The target is an acylphosphatase from the FCB group of bacteria, a small enzyme that hydrolyses acyl phosphates. Its sequence is given here, numbered along the chain as shown.

Target sequence: MQTLSYRIIVTGRVQQVGFRFFTQQKAVELEITGSVQNLPNGDVMIIAYGAEKNMLQFINLLQKGPSRSLVTNIDLQEIPFEALKSFRIVRL

The site combines one face of a helix, running from Glu52 to Lys64, with the neighbouring strand from Leu70 to Leu76, and Tyr6 on another strand lies close by. It is a mixed surface: target Leu56, Ile59, Ile74 and Leu76 offer greasy patches, Glu52 and Asp75 carry negative charge, Lys53 and Lys64 carry positive charge, and the strand has backbone groups open to hydrogen bonding.

The binder is a nanobody, a single antibody domain that reaches its target mainly through three loops, CDR1, CDR2 and CDR3. Its residues are numbered sequentially, not by an antibody scheme.

Starting binder sequence: QVQLVESGGGLVQAGGSLRLSCAASGSISNFYIIGWYRQAPGKQRELVAAITRLGALDYADSVKGRFTLSRDNAKNTVYLQMNSLKPEDTAVYYCNVILGRSYWGQGTQVTVSS

A model of the two together, with the target as the first chain:
């Protein structure tokens, strides 16, 4: 079974627009595990693990974002796999 | 920095075919995801076809069996073969390549008349 493992940086008007909730909802629907958090620079960071086809769909949804957002860029970085049971919103 | 330029769009009658091309100005061999998206008037952009570096393909249900995504690595070019075109395929078609950072082309218009 092929699992993709990414750190995803989303840039644009992506904070205070419901982006983290949107991300969690879509991750659960697509069986993506990991986390989402706001970064101090205004970006949103996502850690995502999931089956290859589900990951494609997940990234497509992130490029759209919720209706009040404006996504101007997505950056992907492959990371080591970690077995997680859920997808969480991280607040620091 | 990579620029993507789509071509091959145009006006075609229903049932016809078009082949879209997406030429990259730099190497895209290290891509994570390459895809074709489309946007019809008044609608949000939607996935048409995508491929991962590992070769997994995904097609929108509405185009399965009619559209084929392919690549020519030597030419740094991505293609979308569109067969059995329908009026509902009318849209601006965009190429997207994620190399780390995501890149988008300017789009090419496809118009399918009945």
């Amino acid at each position: 079974m092929q699992t993709l493992s990414y750190r995803i940086i989303v840039t644009g008007r992506v904070q205070q627009v419901g982006f983290r909730f949107f991300t969690q909802q879509k991750a659960v629907e697509l069986e993506i595990t990991g986390s989402v958090q706001n970064l101090p620079n205004g970006d949103v960071m996502i850690i995502a693990y999931g089956a290859e086809k589900n990951m494609l769909q997940f990234i497509n949804l992130l490029q759209k974002g919720p209706s009040r957002s404006l996504v101007t860029n997505i950056d992907l970085q492959e990371i080591p796999f970690e077995a997680l049971k859920s997808f969480r919103i991280v607040r620091l | 920095q990579v620029q993507l330029v789509e071509s091959g769009g145009g006006l075609v009658q229903a049932g016809g075919s078009l082949r879209l091309s997406c030429a990259a100005s730099g190497s895209i061999s290290n891509f994570y995801i390459i895809g074709w998206y489309r946007q019809a008037p008044g609608k949000q952009r939607e996935l048409v076809a995508a491929i991962t570096r590992l070769g997994a393909l995904d097609y929108a249900d509405s185009v399965k069996g009619r559209f084929t995504l392919s690549r020519d690595n030597a030419k740094n070019t991505v293609y979308l073969q569109m067969n059995s075109l329908k009026p509902e395929d009318t849209a601006v078609y965009y190429c997207n390549v994620i190399l780390g950072r995501s890149y988008w082309g300017q789009g090419t218009q496809v118009t399918v008349s009945s």

In the starting design, CDR1 places Tyr32 against target Tyr6, Leu76 and Glu78, and Ile33 against target Leu56 and Ile59. CDR2 lies over the start of the helix, where Thr52 hydrogen-bonds to target Glu52. CDR3 runs beside the strand, pairing backbone to backbone with target Ile74 and Leu76. All structures here are computed, and every change in binding is a structure prediction model's judgement of the variant's interface, not a measurement. The starting design is the first current lead.

The first variant carries Ala56Leu/Gly100Ser, one substitution in CDR2 and one in CDR3. Its predicted binding is improved, and it becomes the current lead. Ala56 touches only target Glu52, whereas Leu56 lies against both Glu52 and Lys53. Gly100 has just a backbone pairing with target Leu76; Ser100 keeps it and adds side-chain hydrogen bonds to Asp75 and to the backbone of Leu76. A larger nonpolar side chain and a new hydroxyl could both plausibly help, but the two arrive together and the gain cannot be divided.

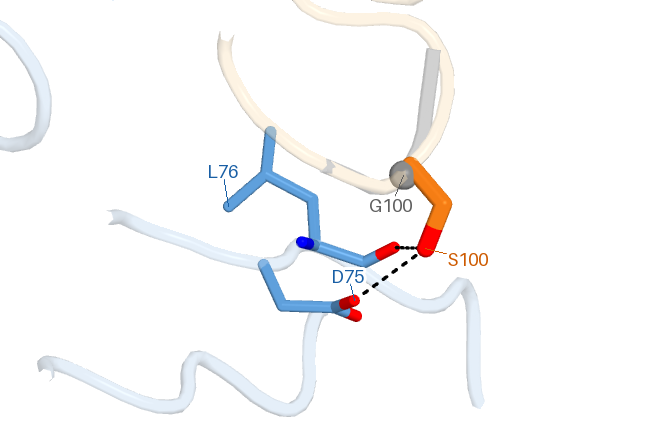
Close-up of Gly100Ser, with the old side chain in gray, the new one in orange and target residues Asp75 and Leu76 in blue. Throughout, dashed lines are the polar contacts of just the one model drawn; the description keeps to bonds found in a majority of the models.

The next variant tests Arg101Lys in CDR3. Predicted binding is essentially unchanged, so the lead stays as it is. Arg101 rests against target Asn73, and Lys101 does the same. The two side chains are both long and positively charged, which probably explains why the swap matters so little, even though Thr52 loses its contact with target Leu56.

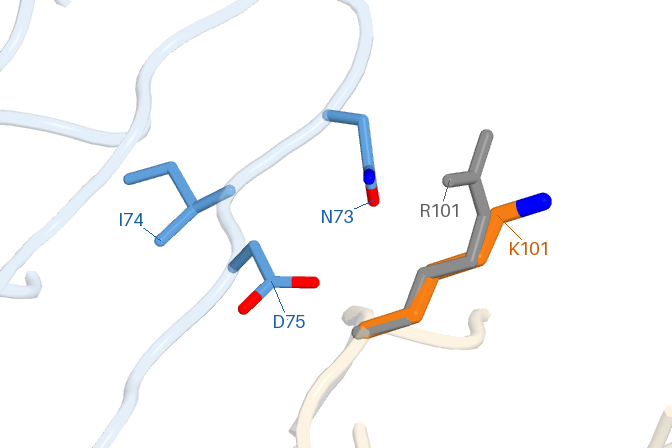
Close-up of Arg101Lys, with target residues Asn73, Ile74 and Asp75.

At the same position, Arg101Thr replaces the long charged side chain with a short polar one. Predicted affinity is again about level with the current lead, which is kept. Thr101 gives up the contact with target Asn73 and forms a hydrogen bond to Asp75 instead. One modest contact seems to stand in for another.

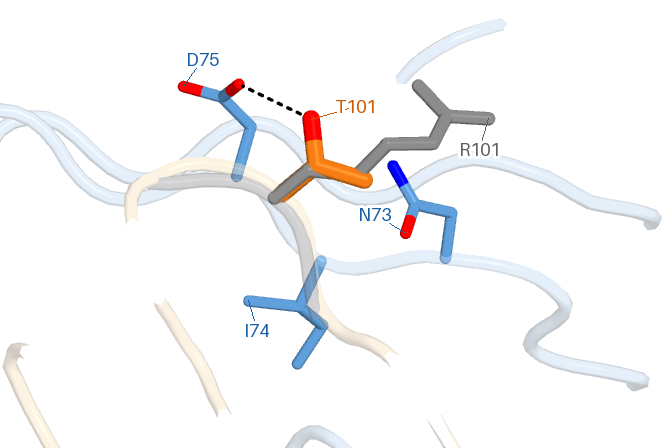
Close-up of Arg101Thr, with target residues Asn73, Ile74 and Asp75.

Leu56Thr/Ser100Arg alters both positions that changed in the first variant. It is expected to be a far weaker binder, and the lead is retained. On paper Arg100 looks well placed: it forms a salt bridge with target Asp75, hydrogen-bonds to Gln77 and keeps the backbone pairing with Leu76. Thr56 gains a hydrogen bond to target Glu52 but no longer touches Lys53. The added polar contacts evidently do not compensate for whatever is lost, and this variant alone cannot say which substitution does the harm.

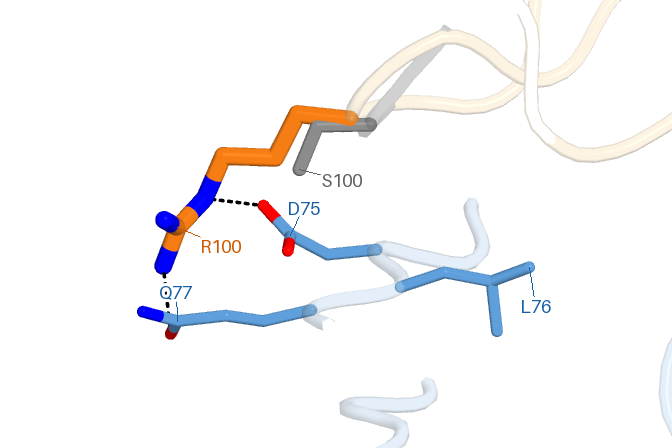
Close-up of Ser100Arg, with target residues Asp75, Leu76 and Gln77.

Leu56Val is a single substitution in CDR2, from one nonpolar side chain to a shorter one. It is predicted to diminish binding, and the current lead stands. Leu56 lies on target Glu52 and Lys53; Val56 makes no steady contact with the target, probably because it is too short. The whole binder also settles differently: Tyr32 now bonds to target Tyr6 and touches Leu56, while Ile33 moves from Leu56 to Asn60.

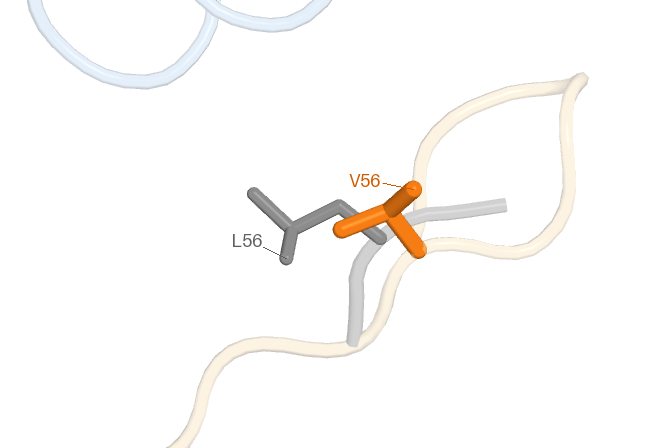
Close-up of Leu56Val, with the old binder laid onto the new pose and no target residue near enough to be drawn.

Arg101Gln/Ser102Tyr changes two neighbours in CDR3. It underperforms the current lead in silico by a wide margin and is not carried forward. In the lead, Ser102 is well connected: its side chain bonds to target Gln63, its backbone bonds to Asn73 and pairs with the backbone of Ile74, and it also rests on Ile74. For Gln101 and Tyr102 the model settles on no trustworthy placement, so there are no new contacts to compare. The much bulkier tyrosine may not fit, but the pair was not separated.

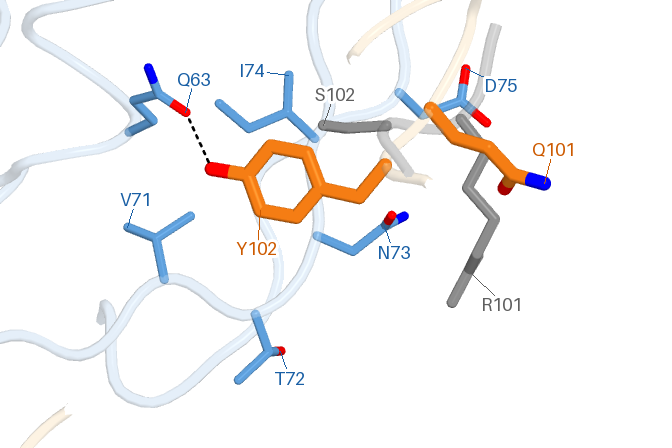
Close-up of Arg101Gln/Ser102Tyr, with target residues Gln63, Val71, Thr72, Asn73, Ile74 and Asp75.

Tyr32Phe/Ser102Asp joins a CDR1 substitution to one in CDR3. Predicted binding is reduced, and the lead does not change. Phe32 still lies against target Tyr6, Leu76 and Glu78, but without a hydroxyl it loses the hydrogen bond to the backbone of Glu78. Asp102 keeps the backbone pairing with target Ile74 and adds a side-chain bond to that residue's backbone, yet loses its bonds to Gln63 and Asn73. Losses at both positions fit the result, and neither can be singled out.

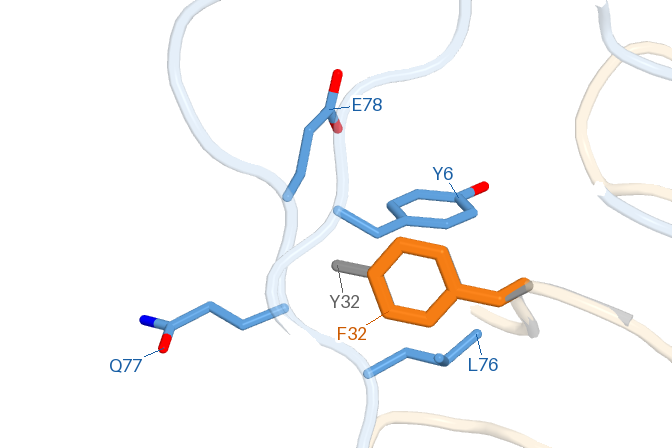
Close-up of Tyr32Phe, with target residues Tyr6, Leu76, Gln77 and Glu78.

Ser102Arg puts a long, positively charged side chain at the same CDR3 position. Predicted affinity is about the same, and the current lead remains. Arg102 keeps the bond to target Gln63, adds bonds to the backbones of Gln63 and Val71, and preserves both backbone links to Asn73 and Ile74, though it no longer rests on Ile74. The binder shifts just as it does with Leu56Val, but here without a penalty, so that shift by itself does not account for a weaker prediction.

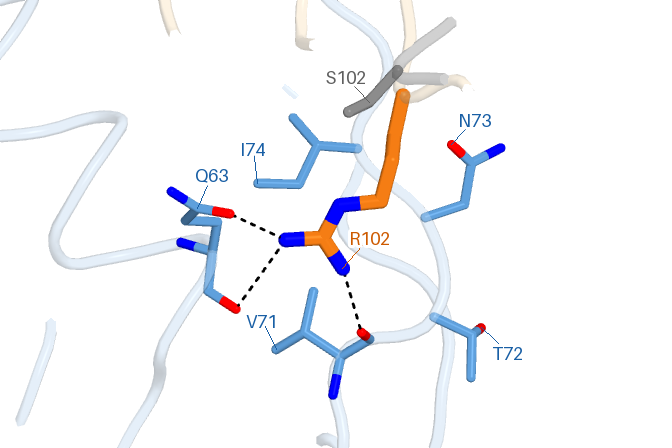
Close-up of Ser102Arg, with target residues Gln63, Val71, Thr72, Asn73 and Ile74.

Tyr32Gln/Thr52Lys changes CDR1 and CDR2 together. Binding is predicted to be diminished severely, and the lead is kept. Thr52 hydrogen-bonds to target Glu52, and a lysine there might be expected to pair with that negative charge. The model, however, finds no dependable position for either new side chain. The contacts therefore cannot explain the loss or assign it.

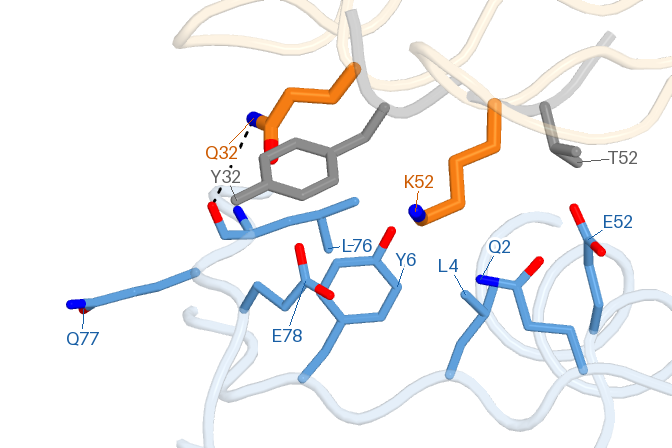
Close-up of Tyr32Gln/Thr52Lys, with target residues Gln2, Leu4, Tyr6, Glu52, Leu76, Gln77 and Glu78.

Ile98Leu/Ser102Thr makes two conservative substitutions in CDR3. This variant outperforms the current lead in silico and replaces it. Ile98 touches target Leu76 alone, whereas Leu98 reaches Ile74 as well. Thr102 loses the bond to Gln63 but keeps both backbone links, rests on Asn73 and gains a side-chain bond to the backbone of Ile74. The now familiar shift appears too, with Tyr32 bonding to target Tyr6 and Ile33 moving to Asn60. Extra nonpolar contact from Leu98 is a plausible contributor, but the pair shares the credit.

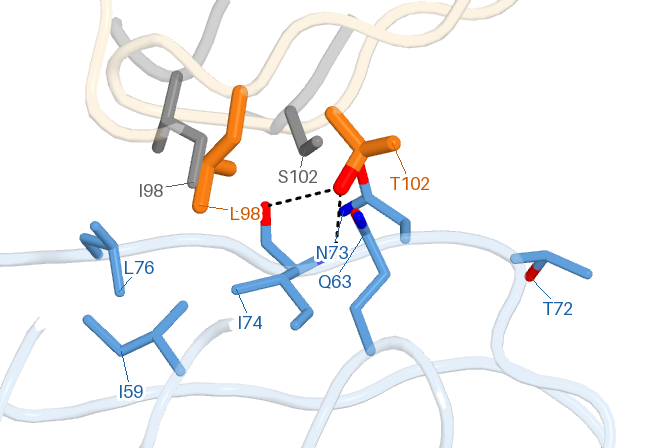
Close-up of Ile98Leu/Ser102Thr, with target residues Ile59, Gln63, Thr72, Asn73, Ile74 and Leu76.

Ser100Arg/Thr102Ser brings arginine back to position 100 and serine back to 102. Predicted binding is unchanged, and the lead holds. Arg100 makes only the backbone pairing with target Leu76 that Ser100 already has. Ser102 keeps the links to Asn73 and Ile74, exchanging packing on Asn73 for a side-chain hydrogen bond to it. Since arginine at 100 is tolerated here, Leu56Thr becomes the likelier culprit in the earlier pairing, although the surroundings have changed since then.

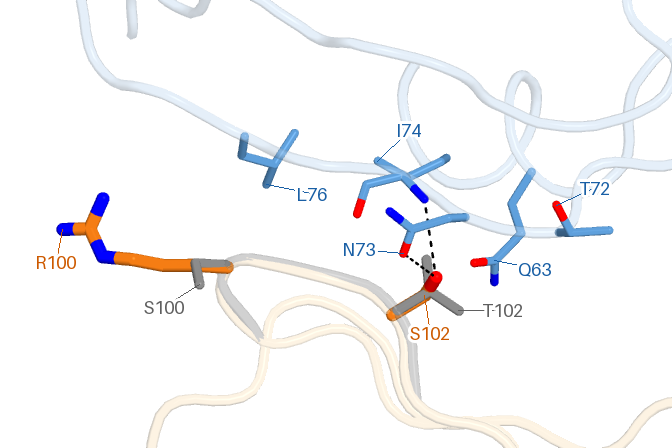
Close-up of Ser100Arg/Thr102Ser, with target residues Gln63, Thr72, Asn73, Ile74 and Leu76.

Tyr32His/Asp58Thr pairs CDR1 with CDR2. It is expected to be a much weaker binder, so the current lead stays. His32 reproduces every contact of Tyr32, with target Tyr6, Leu56 and Leu76. Thr58 keeps the hydrogen bond to Asn60 but loses Asp58's salt bridge with Lys64. Losing a negative charge opposite that lysine is a reasonable suspect, though bonds made elsewhere by Arg45, Asn96 and Ser100 disappear as well.

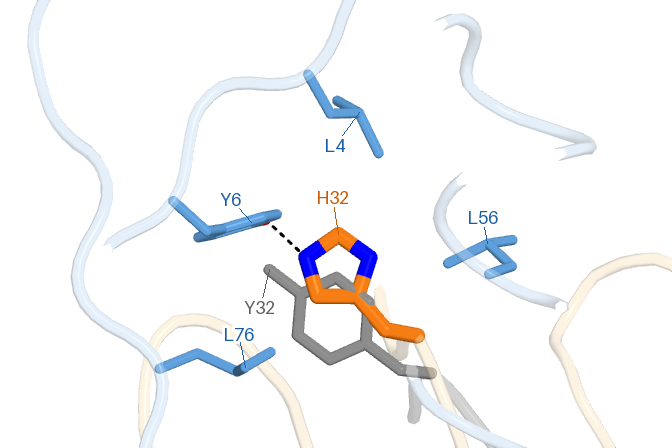
Close-up of Tyr32His, with target residues Leu4, Tyr6, Leu56 and Leu76.

Leu54Trp/Asn96Ser alters CDR2 and the start of CDR3. Predicted affinity is far lower, and the lead is unchanged. Leu54 rests on target Glu52, Lys53 and Leu56, while Asn96 hydrogen-bonds to Gln63. Neither replacement receives a reliable placement. Tryptophan's bulk may be hard to accommodate, but the contacts cannot separate its effect from that of serine.

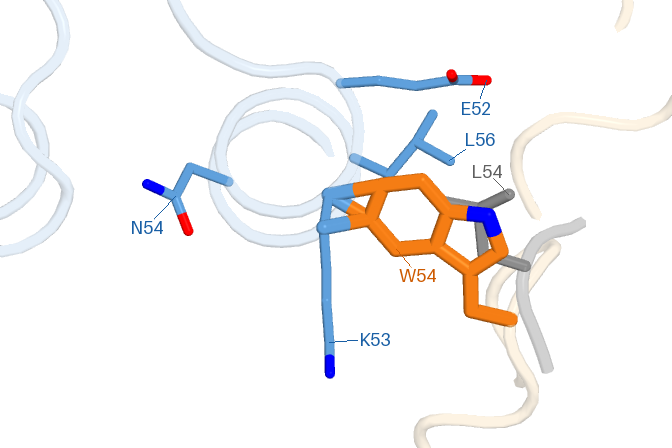
Close-up of Leu54Trp, with target residues Glu52, Lys53, Asn54 and Leu56.

Tyr32Leu is a single substitution in CDR1, from a large aromatic side chain to a smaller, wholly nonpolar one. It is predicted to boost binding and becomes the current lead. Tyr32 bonds to target Tyr6 and touches Tyr6, Leu56 and Leu76; Leu32 keeps only Leu56. The backbone bond from Thr102 to Asn73 goes too. The listed contacts show nothing but losses, so they do not explain the gain.

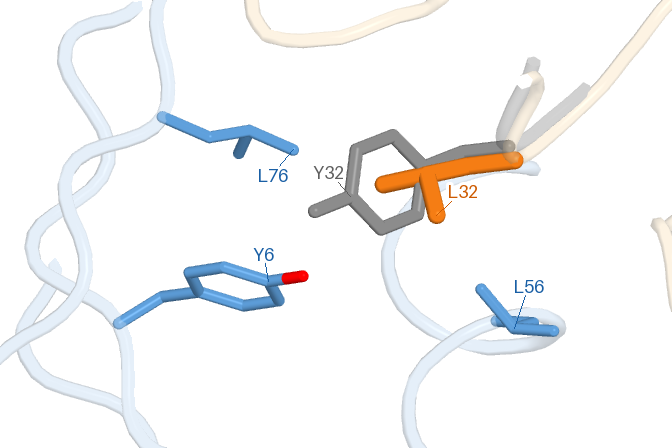
Close-up of Tyr32Leu, with target residues Tyr6, Leu56 and Leu76.

Ile33Leu/Asp58Gly again joins CDR1 with CDR2. Predicted binding is sharply reduced, and the lead is retained. Ile33 sits on target Ile59 and Asn60, but Leu33 turns to Leu56 instead. Gly58, with no side chain to offer, loses both the hydrogen bond to Asn60 and the salt bridge with Lys64. That loss of charge probably contributes, while the share due to Leu33 stays unknown.

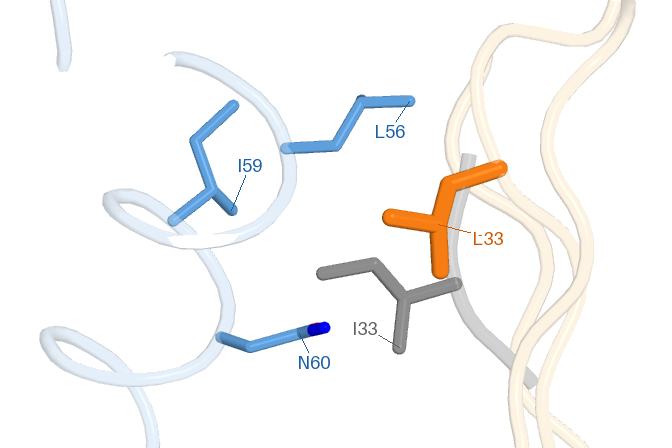
Close-up of Ile33Leu, with target residues Leu56, Ile59 and Asn60.

Leu32Phe/Leu54Gly places an aromatic ring in CDR1 and removes a side chain from CDR2. The variant underperforms badly in silico, and the current lead stays. Phe32 touches target Tyr6, Leu56 and Leu76, more than Leu32 does. Gly54 has only a marginal contact with Leu56 in place of Leu54's cover over Glu52, Lys53 and Leu56. The missing nonpolar side chain is the more visible loss, but the two were not tested apart.

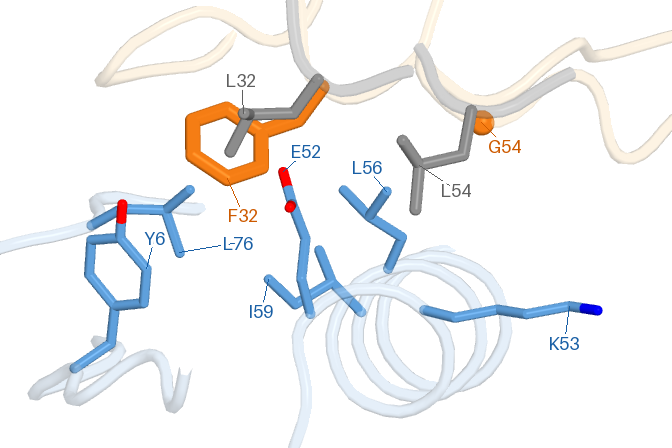
Close-up of Leu32Phe/Leu54Gly, with target residues Tyr6, Glu52, Lys53, Leu56, Ile59 and Leu76.

The best design overall is therefore the Tyr32Leu variant, which differs from the start by Tyr32Leu, Ala56Leu, Ile98Leu, Gly100Ser and Ser102Thr. It is predicted to bind far better than the starting design.

Best binder sequence: QVQLVESGGGLVQAGGSLRLSCAASGSISNFLIIGWYRQAPGKQRELVAAITRLGLLDYADSVKGRFTLSRDNAKNTVYLQMNSLKPEDTAVYYCNVLLSRTYWGQGTQVTVSS

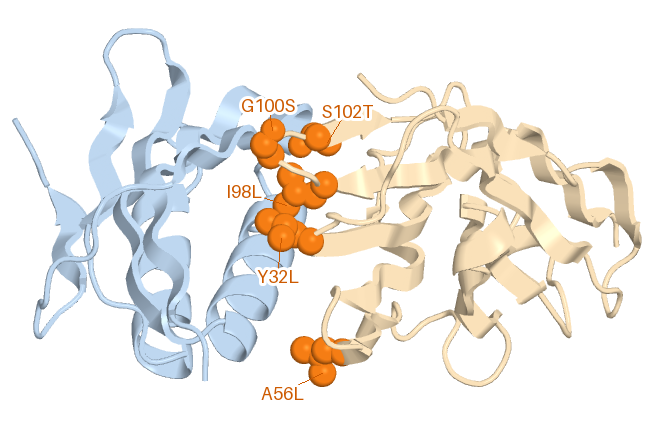
The whole complex, with the target in pale blue, the binder in pale orange and the side chains that differ from the start as orange spheres.

For this target, the predictions favor a nonpolar CDR2 and CDR1 over the helix, held in place by a few polar anchors. Leucine suits position 56: valine alone is worse, and threonine appears only in a failing pair. Leucine also beats tyrosine at 32, while phenylalanine, histidine and glutamine there were tried only in losing pairs. Leu54 covers target Glu52, Lys53 and Leu56, and is best left alone, since both variants that replace it fall far behind. Asp58 faces target Lys64, and both variants that remove its negative charge do badly, though always with a second substitution present.

Along the strand, CDR3 needs its backbone pairing with target Ile74 and Leu76. Leucine at 98 is favored in company with Thr102. Position 102 accepts serine, threonine or arginine, but aspartate and tyrosine occur only in weaker pairs. Position 101 tolerates lysine or threonine, so it offers little to gain. Adding charge or hydrogen bonds at 100 is no sure route to improvement either. What to avoid, on this evidence, is shortening the nonpolar side chains of CDR2, giving up the charge at 58, or judging a substitution by its number of contacts alone.